Biochemist: A tryptophan sits in a helix of this site, among small nonpolar side chains and several arginines. The target is a Nocardioides protein containing an RNA polymerase sigma-70 region 2 domain, and the binder is a nanobody, numbered sequentially along its chain.

Target: MPQMASGRAPVALRAVSGDERRHDELEHLLVRSGRGDVDAFTELYDHLAPRVFGLVTRLVPDPAASEAITCEAFVDAWRRSASYDPERCSATAWVLVVAHRLAVRAARA

Starting nanobody: QVQLVESGGGLVQPGGSLRLSCAASGSLFEYLSQGWYRQAPGKQRELVAHISSRGSTNYADSVKGRFTISRDNAKNTVYLQMNSLKPEDTAVYYCNESLYKPPGGLPDDGEIFNSWGQGTQVTVSS

Structure prediction before any mutation:
């Protein structure tokens, strides 16, 4: 019996191209999040969380604190998402600025 | 606390060139937009050139073909190459870094990230 020796869940392998979504797609997800679409926000989180965590860790190196601040950043992004305007900035930049503000505050505390 | 430090201004003859630099201290430079604005005595601050995080540029009509904005993400620095300078280019030049793409005016001063330098004087005079 062939092992799952390549080691991956079939869904993860089939979705590899989807993980490199265009910036337009992230903008649509954030706009839909602002309209209350939790599934869109979950998908946005899946795409952006590693980058947000990387940014936060550079400012607040403690892993437990970094994880907590990253979670707070996405909660805050959800609460503010109704005000997001894709004509004025990218979704990635918008979320990173929200996270940056929280991480800076935590680093000063 | 993003600090923006402009340099490269000075006195130059008409037809001359200057290169302005703006060094940013923040960790978000590559994700933000940068721009150069100027203010002549008795006038409102106006957009000169803007560059998005992805490298798209926009210029005021009065400087198109003479000025070039560029960015270097490795150095967190934005540049303005100013050629064929005219007396009407005399102004204080300000560097800006912001989340928002300006719609042809000054960046929004809302609660979202927006930083300004202290300015560098450019004087074009015979």
């Amino acid at each position: 019996m062939p092992q799952m020796a390549s080691g991956r869940a079939p869904v993860a392998l089939r979705a590899v191209s989807g993980d490199e979504r265009r910036h337009d797609e992230l903008e649509h997800l954030l706009v839909r999040s602002g309209r209350g679409d939790v599934d869109a926000f979950t998908e946005l989180y899946d795409h952006l969380a590693p980058r947000v965590f990387g940014l936060v860790t550079r400012l607040v190196p403690d892993p437990a604190a970094s994880e907590a601040i990253t979670c707070e950043a996405f909660v805050d992004a959800w609460r503010r998402s109704a005000s997001y305007d894709p004509e004025r900035c990218s979704a990635t930049a918008w979320v990173l600025v929200v996270a940056h503000r929280l991480a800076v505050r935590a680093a000063r505390a | 606390q993003v600090q923006l430090v402009e340099s490269g201004g000075g006195l130059v003859q008409p037809g001359g060139s200057l290169r302005l630099s703006c060094a940013a201290s923040g960790s978000l430079f590559e994700y933000l937009s940068q721009g150069w604005y100027r203010q002549a005595p008795g006038k409102q601050r106006e957009l000169v050139a803007h560059i998005s995080s992805r490298g798209s540029t926009n210029y005021a009509d009065s400087v198109k073909g003479r000025f070039t904005i560029s960015r270097d993400n490795a150095k967190n620095t934005v540049y303005l190459q100013m050629n064929s300078l005219k007396p009407e280019d005399t102004a204080v030049y300000y560097c800006n870094e912001s989340l928002y793409k300006p719609p042809g005016g000054l960046p929004d001063d809302g609660e979202i990230f927006n930083s300004w330098g202290q300015g560098t004087q450019v004087t074009v005079s015979s």

Structural biologist: Every structure and outcome here is computed, and none is measured. The best design so far serves as each mutant's parent.

Biochemist: Take Y100R. The binder's Tyr100, in CDR3, rests against Arg88 and Cys89 in a target loop.

Structural biologist: The mutant scores far below the parent, and the model cannot place it reliably. A positive charge replacing a ring beside Arg88 is probably unwelcome.

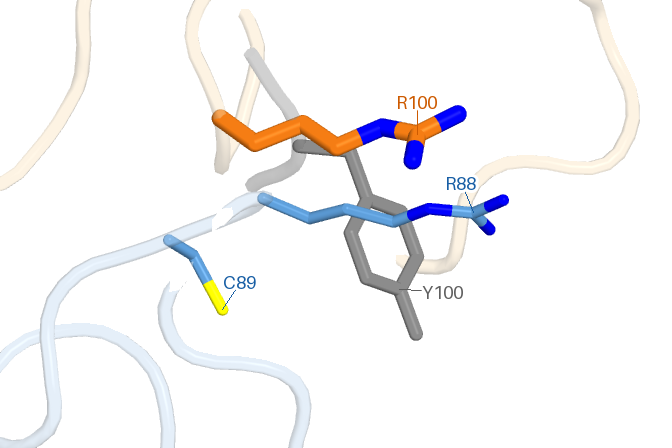
Y100R beside target Arg88 and Cys89, with the old side chain gray, the new one orange and target residues blue. These views use one predicted model apiece and draw its polar contacts as dashes; the description keeps to bonds found in a majority of the models.

Biochemist: And L28K? In CDR1, Leu28 touches the target's Leu55, Val97 and His100.

Structural biologist: Predicted affinity decreases sharply, with no dependable binding geometry. That largely nonpolar patch would likely compensate poorly for burying a charge.

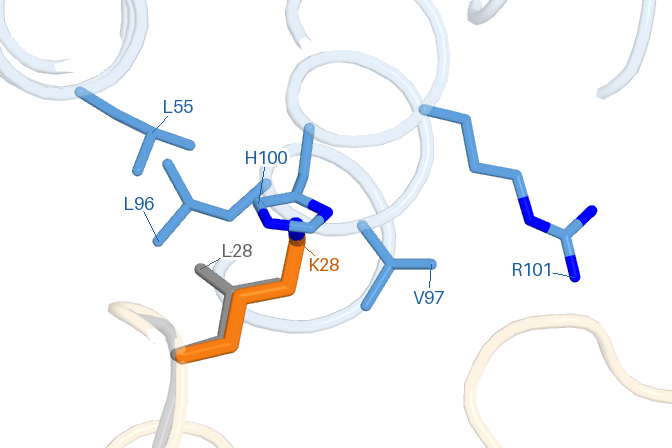
L28K laid onto the parent's pose, near target Leu55, Val97 and His100.

Biochemist: CDR3's Asp108 forms a salt bridge with target Arg88. What about D108Y?

Structural biologist: It scores below the parent. The tyrosine hydrogen-bonds to target Asp76 and Arg80 and touches Val98 and Arg101, while binder Glu111 loses its backbone hydrogen bond to Arg101. Reaching these new partners may disturb CDR3.

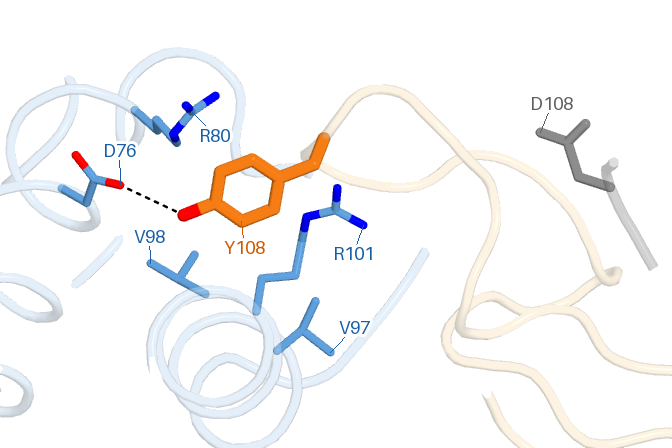
D108Y near target Asp76, Arg80, Val98 and Arg101, with the parent laid onto the new pose.

Biochemist: Ile112, also in CDR3, lies against target Val97. How does I112P fare?

Structural biologist: It is less likely to bind, by the model, and its placement is uncertain. Proline restricts the backbone and lacks an amide hydrogen, either of which could upset the loop.

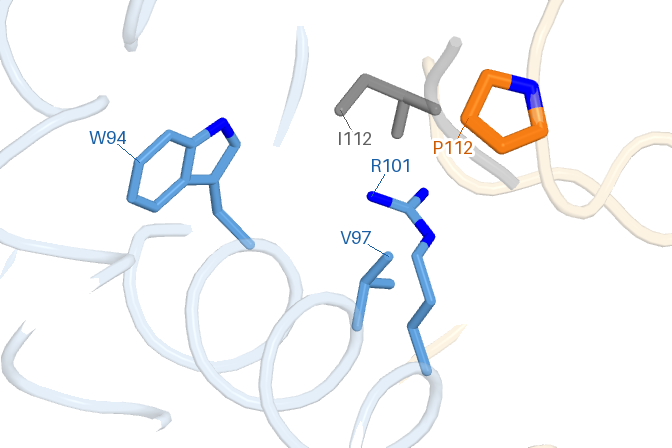
I112P near target Trp94, Val97 and Arg101.

Biochemist: And I112L, at that same Val97 contact?

Structural biologist: Predicted affinity increases, so this becomes the parent. Leu112 meets target Trp94 and Arg101, with a backbone hydrogen bond to the latter that Glu111 gives up. Glu111 also takes over the Arg88 salt bridge from Asp108. Branching farther from the backbone probably helps leucine reach the tryptophan.

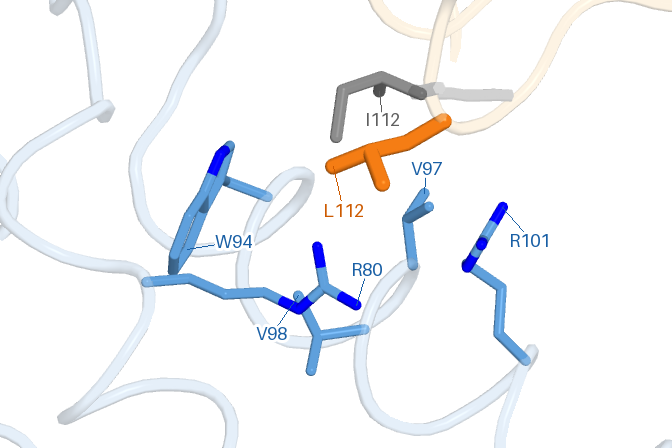
I112L among target Trp94, Val97 and Arg101.

Biochemist: Its neighbor Phe113 touches target Val97. What does F113V do?

Structural biologist: Predicted affinity is lower. Valine keeps that contact, but Leu112 slips from Trp94 to Val97, suggesting that the larger ring helps hold its neighbor in place.

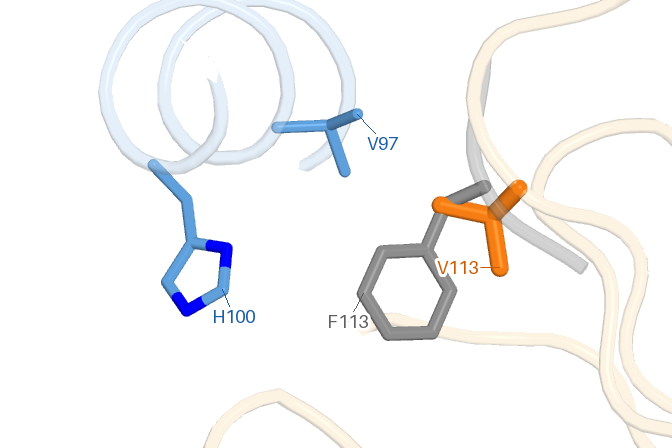
F113V near target Val97 and His100.

Biochemist: Now L99F/L112I. CDR3's Leu99 nestles among target Cys89, Ala93, Trp94 and Val97, and Leu112 contacts Trp94 and Arg101.

Structural biologist: The pair scores below the parent. The binder shifts, Phe99 retains only Val97, and Ile112 just grazes the target. Binder Lys101 loses its backbone-to-backbone hydrogen bond with Arg88. Isoleucine has already scored below leucine at 112, so I cannot single out phenylalanine.

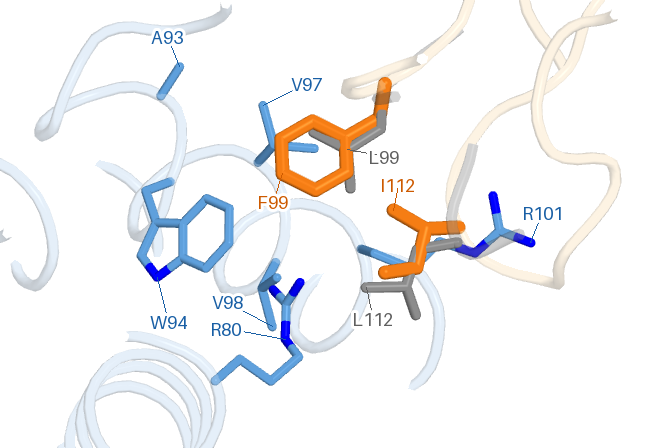
L99F/L112I near target Trp94, Val97 and Arg101, with the parent laid onto the new pose.

Biochemist: CDR1's Ser27 only brushes target Leu55, Arg58 and His100. What happens with S27L?

Structural biologist: The mutant is more likely to bind, by the model, and the substitution is kept. Leu27 settles against Leu55, Arg58 and Leu59, probably covering nonpolar surface that serine leaves open. The gain comes despite CDR2's Arg54 releasing target His23.

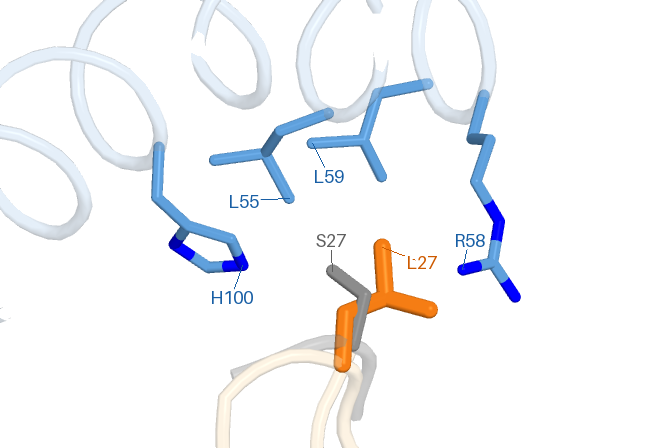
S27L beside target Leu55, Arg58 and Leu59.

Biochemist: Consider L99Q/Y100K, changing the leucine by target Trp94 and the tyrosine by Arg88 and Cys89.

Structural biologist: Predicted affinity is much lower. Gln99 loses Ala93 and Trp94, Lys100 keeps tyrosine's partners, and CDR1 lets go of target Leu55 and Arg58. A polar group in the pocket and a positive charge near Arg88 could each contribute.

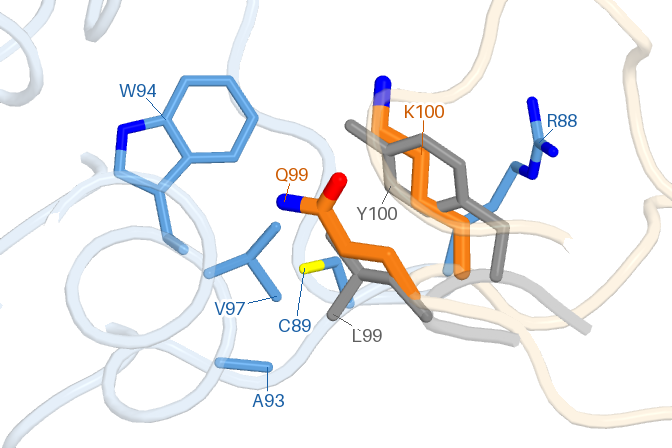
L99Q/Y100K near target Arg88, Cys89, Ala93, Trp94 and Val97.

Biochemist: In this parent, Asp108 has no lasting target contact. What about D108Q?

Structural biologist: It scores about level with the parent, which stays. Glutamine finds no stable partner either, which may explain the tolerance. Binder Gln1 gains a hydrogen bond to target Arg108, without evident benefit.

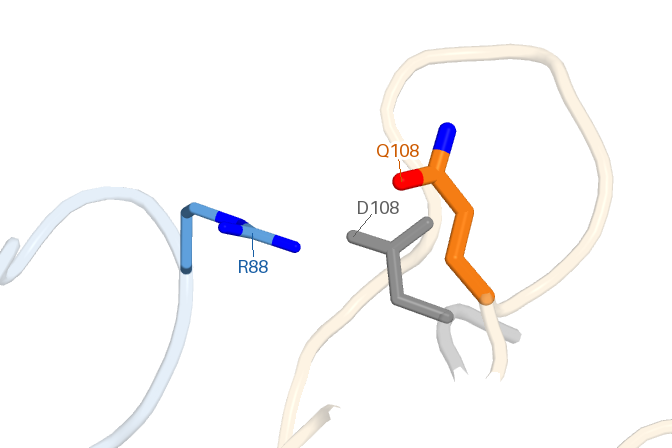
D108Q near target Arg88.

Biochemist: And L99W/D108W, replacing the pocket leucine and that free aspartate?

Structural biologist: The mutant scores far below the parent. The binder moves: Trp99 touches target Trp94 and Val97 but misses Cys89 and Ala93, while Trp108 reaches Asp76, Arg80 and Val98. Lys101's backbone bond to Arg88 and Leu112's contact with Trp94 disappear. Crowding at 99 is plausible, though this pair cannot isolate it.

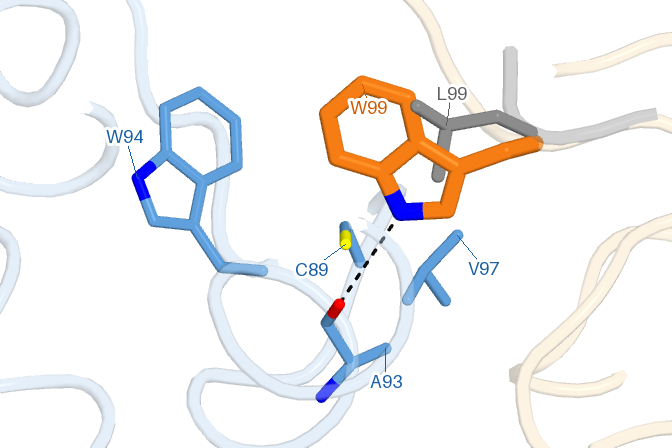
The L99W substitution near target Cys89, Ala93, Trp94 and Val97, with the parent laid onto the new pose.

Biochemist: Pro103 in CDR3 makes no persistent contact with the target. How does P103R do?

Structural biologist: Predicted affinity is higher, and this is the new parent. Arg103 lies against target Arg88 despite their like charges, and Glu111 loses its salt bridge there. Added packing or a freer backbone may outweigh the repulsion.

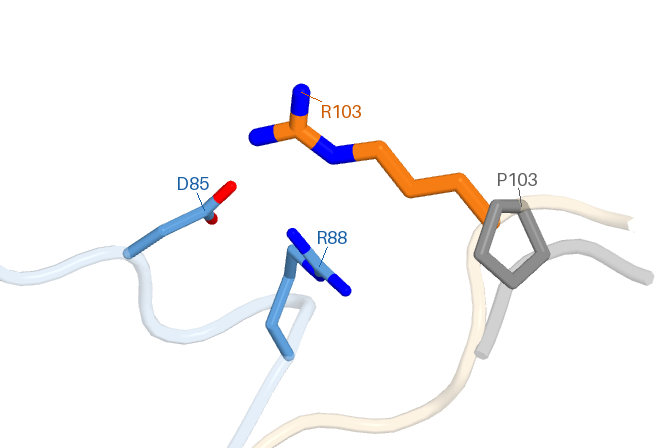
P103R near target Asp85 and Arg88.

Biochemist: Next is S52T/E111D. CDR2's Ser52 has no regular partner, and Glu111 only skims target Arg101.

Structural biologist: Together they score above the parent, and both are carried forward. Neither new residue engages the target consistently, so their contacts don't explain the gain, and neither can take the credit alone.

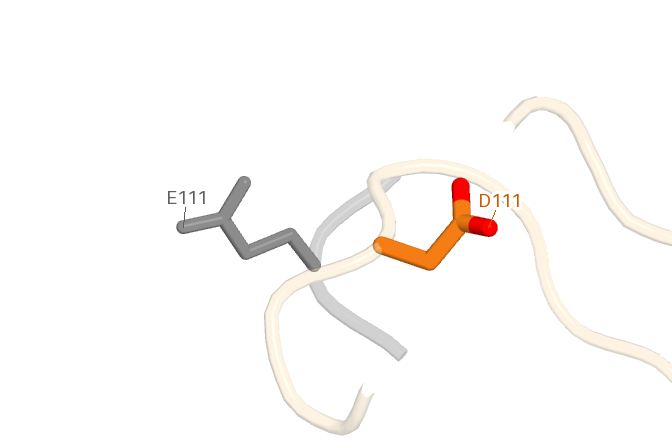
The E111D substitution, with no target residue close enough to be drawn.

Biochemist: What about L99V by itself? Leu99 still meets target Cys89, Ala93, Trp94 and Val97.

Structural biologist: Predicted affinity decreases. Valine loses Trp94 while keeping the others, and Leu112 loses its backbone bond to target Arg101. The shorter side chain probably underfills the pocket.

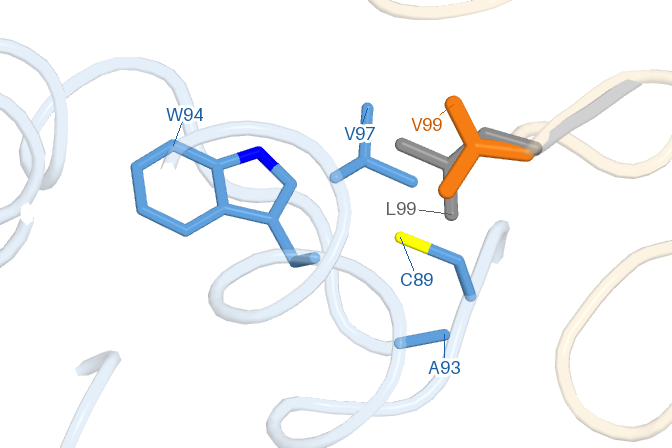
L99V among target Cys89, Ala93, Trp94 and Val97.

Biochemist: Then L99F/D108R, changing that leucine along with Asp108, which in this parent again pairs with target Arg88?

Structural biologist: By the model, it is far less likely to bind, and no trustworthy arrangement emerges. The ring may fit poorly, and the reversed charge may repel Arg88; their effects cannot be separated.

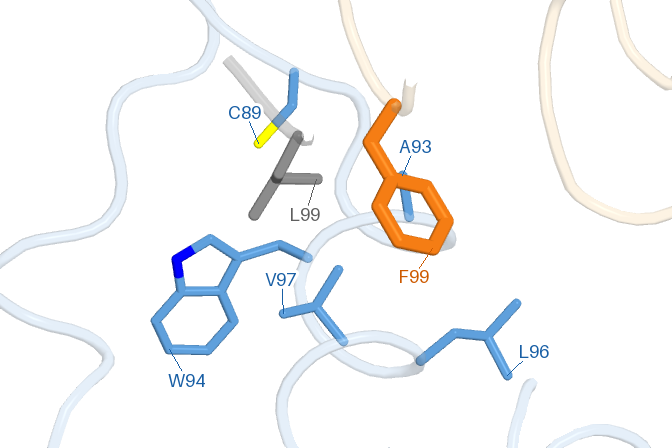
The L99F substitution near target Cys89, Ala93, Trp94 and Val97.

Biochemist: Arg103 leans on target Arg88. What does R103K change?

Structural biologist: Predicted affinity is essentially unchanged, so arginine stays. Lysine makes the same contact with the same charge, suggesting that arginine's particular headgroup is unnecessary.

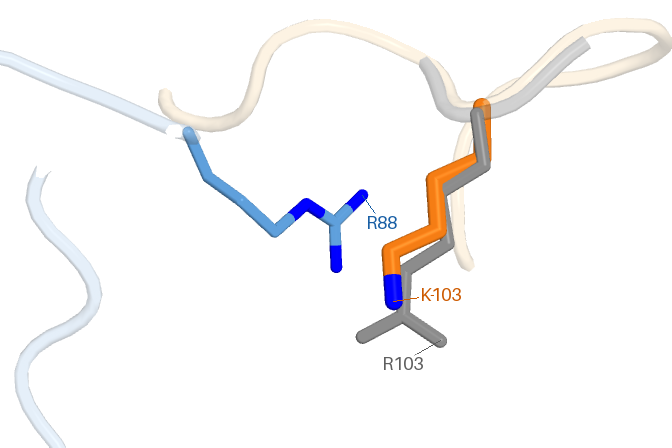
R103K beside target Arg88.

Biochemist: And Y100W, where tyrosine touches target Arg88 and Cys89?

Structural biologist: The mutant scores about the same, and tyrosine remains. Tryptophan loses Cys89 but stays against Arg88, so either aromatic ring seems adequate there.

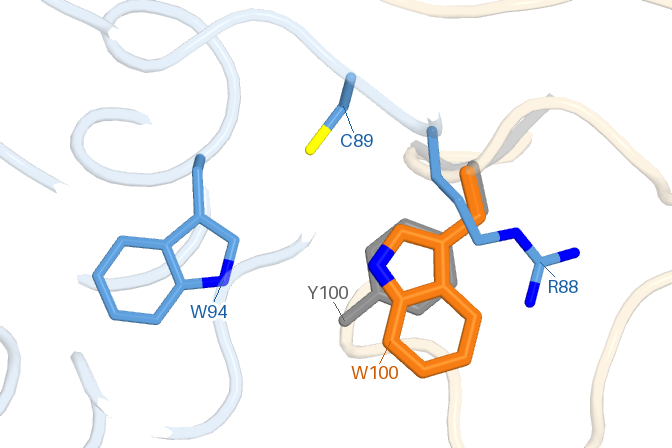
Y100W near target Arg88, Cys89 and Trp94.

Biochemist: What about D108W alone, removing the salt bridge to target Arg88?

Structural biologist: It is about as likely to bind, by the model, and the parent stands. Trp108 rests on Arg88, while Arg103's contact and one of Lys101's hydrogen bonds there vanish, perhaps an even trade. This tolerance points toward L99W as the trouble in L99W/D108W, although the parents differ.

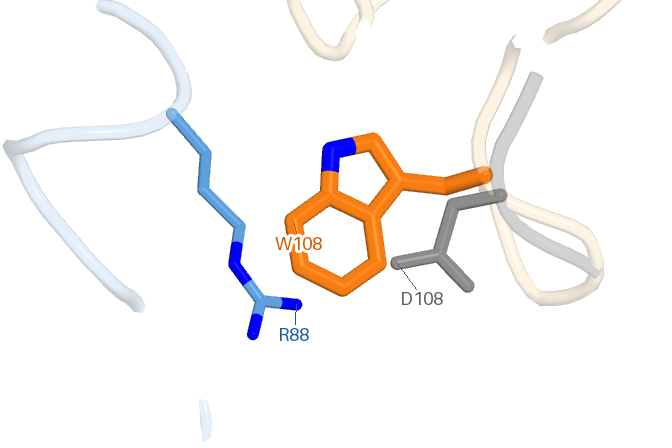
D108W beside target Arg88.

Biochemist: Which design comes out best overall?

Structural biologist: The one carrying S27L/S52T/P103R/E111D/I112L. Its predicted affinity is far higher than the starting nanobody's, and its interface is modelled with confidence.

Final nanobody: QVQLVESGGGLVQPGGSLRLSCAASGLLFEYLSQGWYRQAPGKQRELVAHITSRGSTNYADSVKGRFTISRDNAKNTVYLQMNSLKPEDTAVYYCNESLYKPRGGLPDDGDLFNSWGQGTQVTVSS

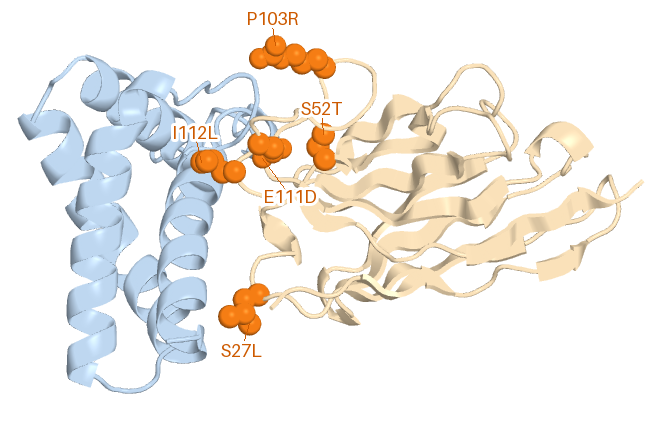
The final complex, with the target pale blue, the binder pale orange and side chains that differ from the start as orange spheres.

Biochemist: So what does this target want from a binder?

Structural biologist: The predictions favor well-fitted nonpolar side chains against its helices. In CDR1, Leu27 and Leu28 cover the surface around target Leu55, with Tyr31 against Thr92, Ala93 and Leu96. In CDR3, they favor Leu99 and Leu112 against target Trp94, and Phe113 against Val97. Position 99 looks especially particular: every mutant changing it scores lower, though only valine appears alone.

At the target's Arg88 loop, they favor an aromatic ring at binder position 100, Lys101's backbone hydrogen bond, and arginine or lysine at 103. The Asp108 salt bridge appears dispensable, although tyrosine there scores lower in the starting design. Thr52 and Asp111 are supported only as a pair.

On the binder, the predictions argue against positive charge at 28 or 100, proline at 112, a small side chain at 113, and shrinking, enlarging or adding polarity to Leu99.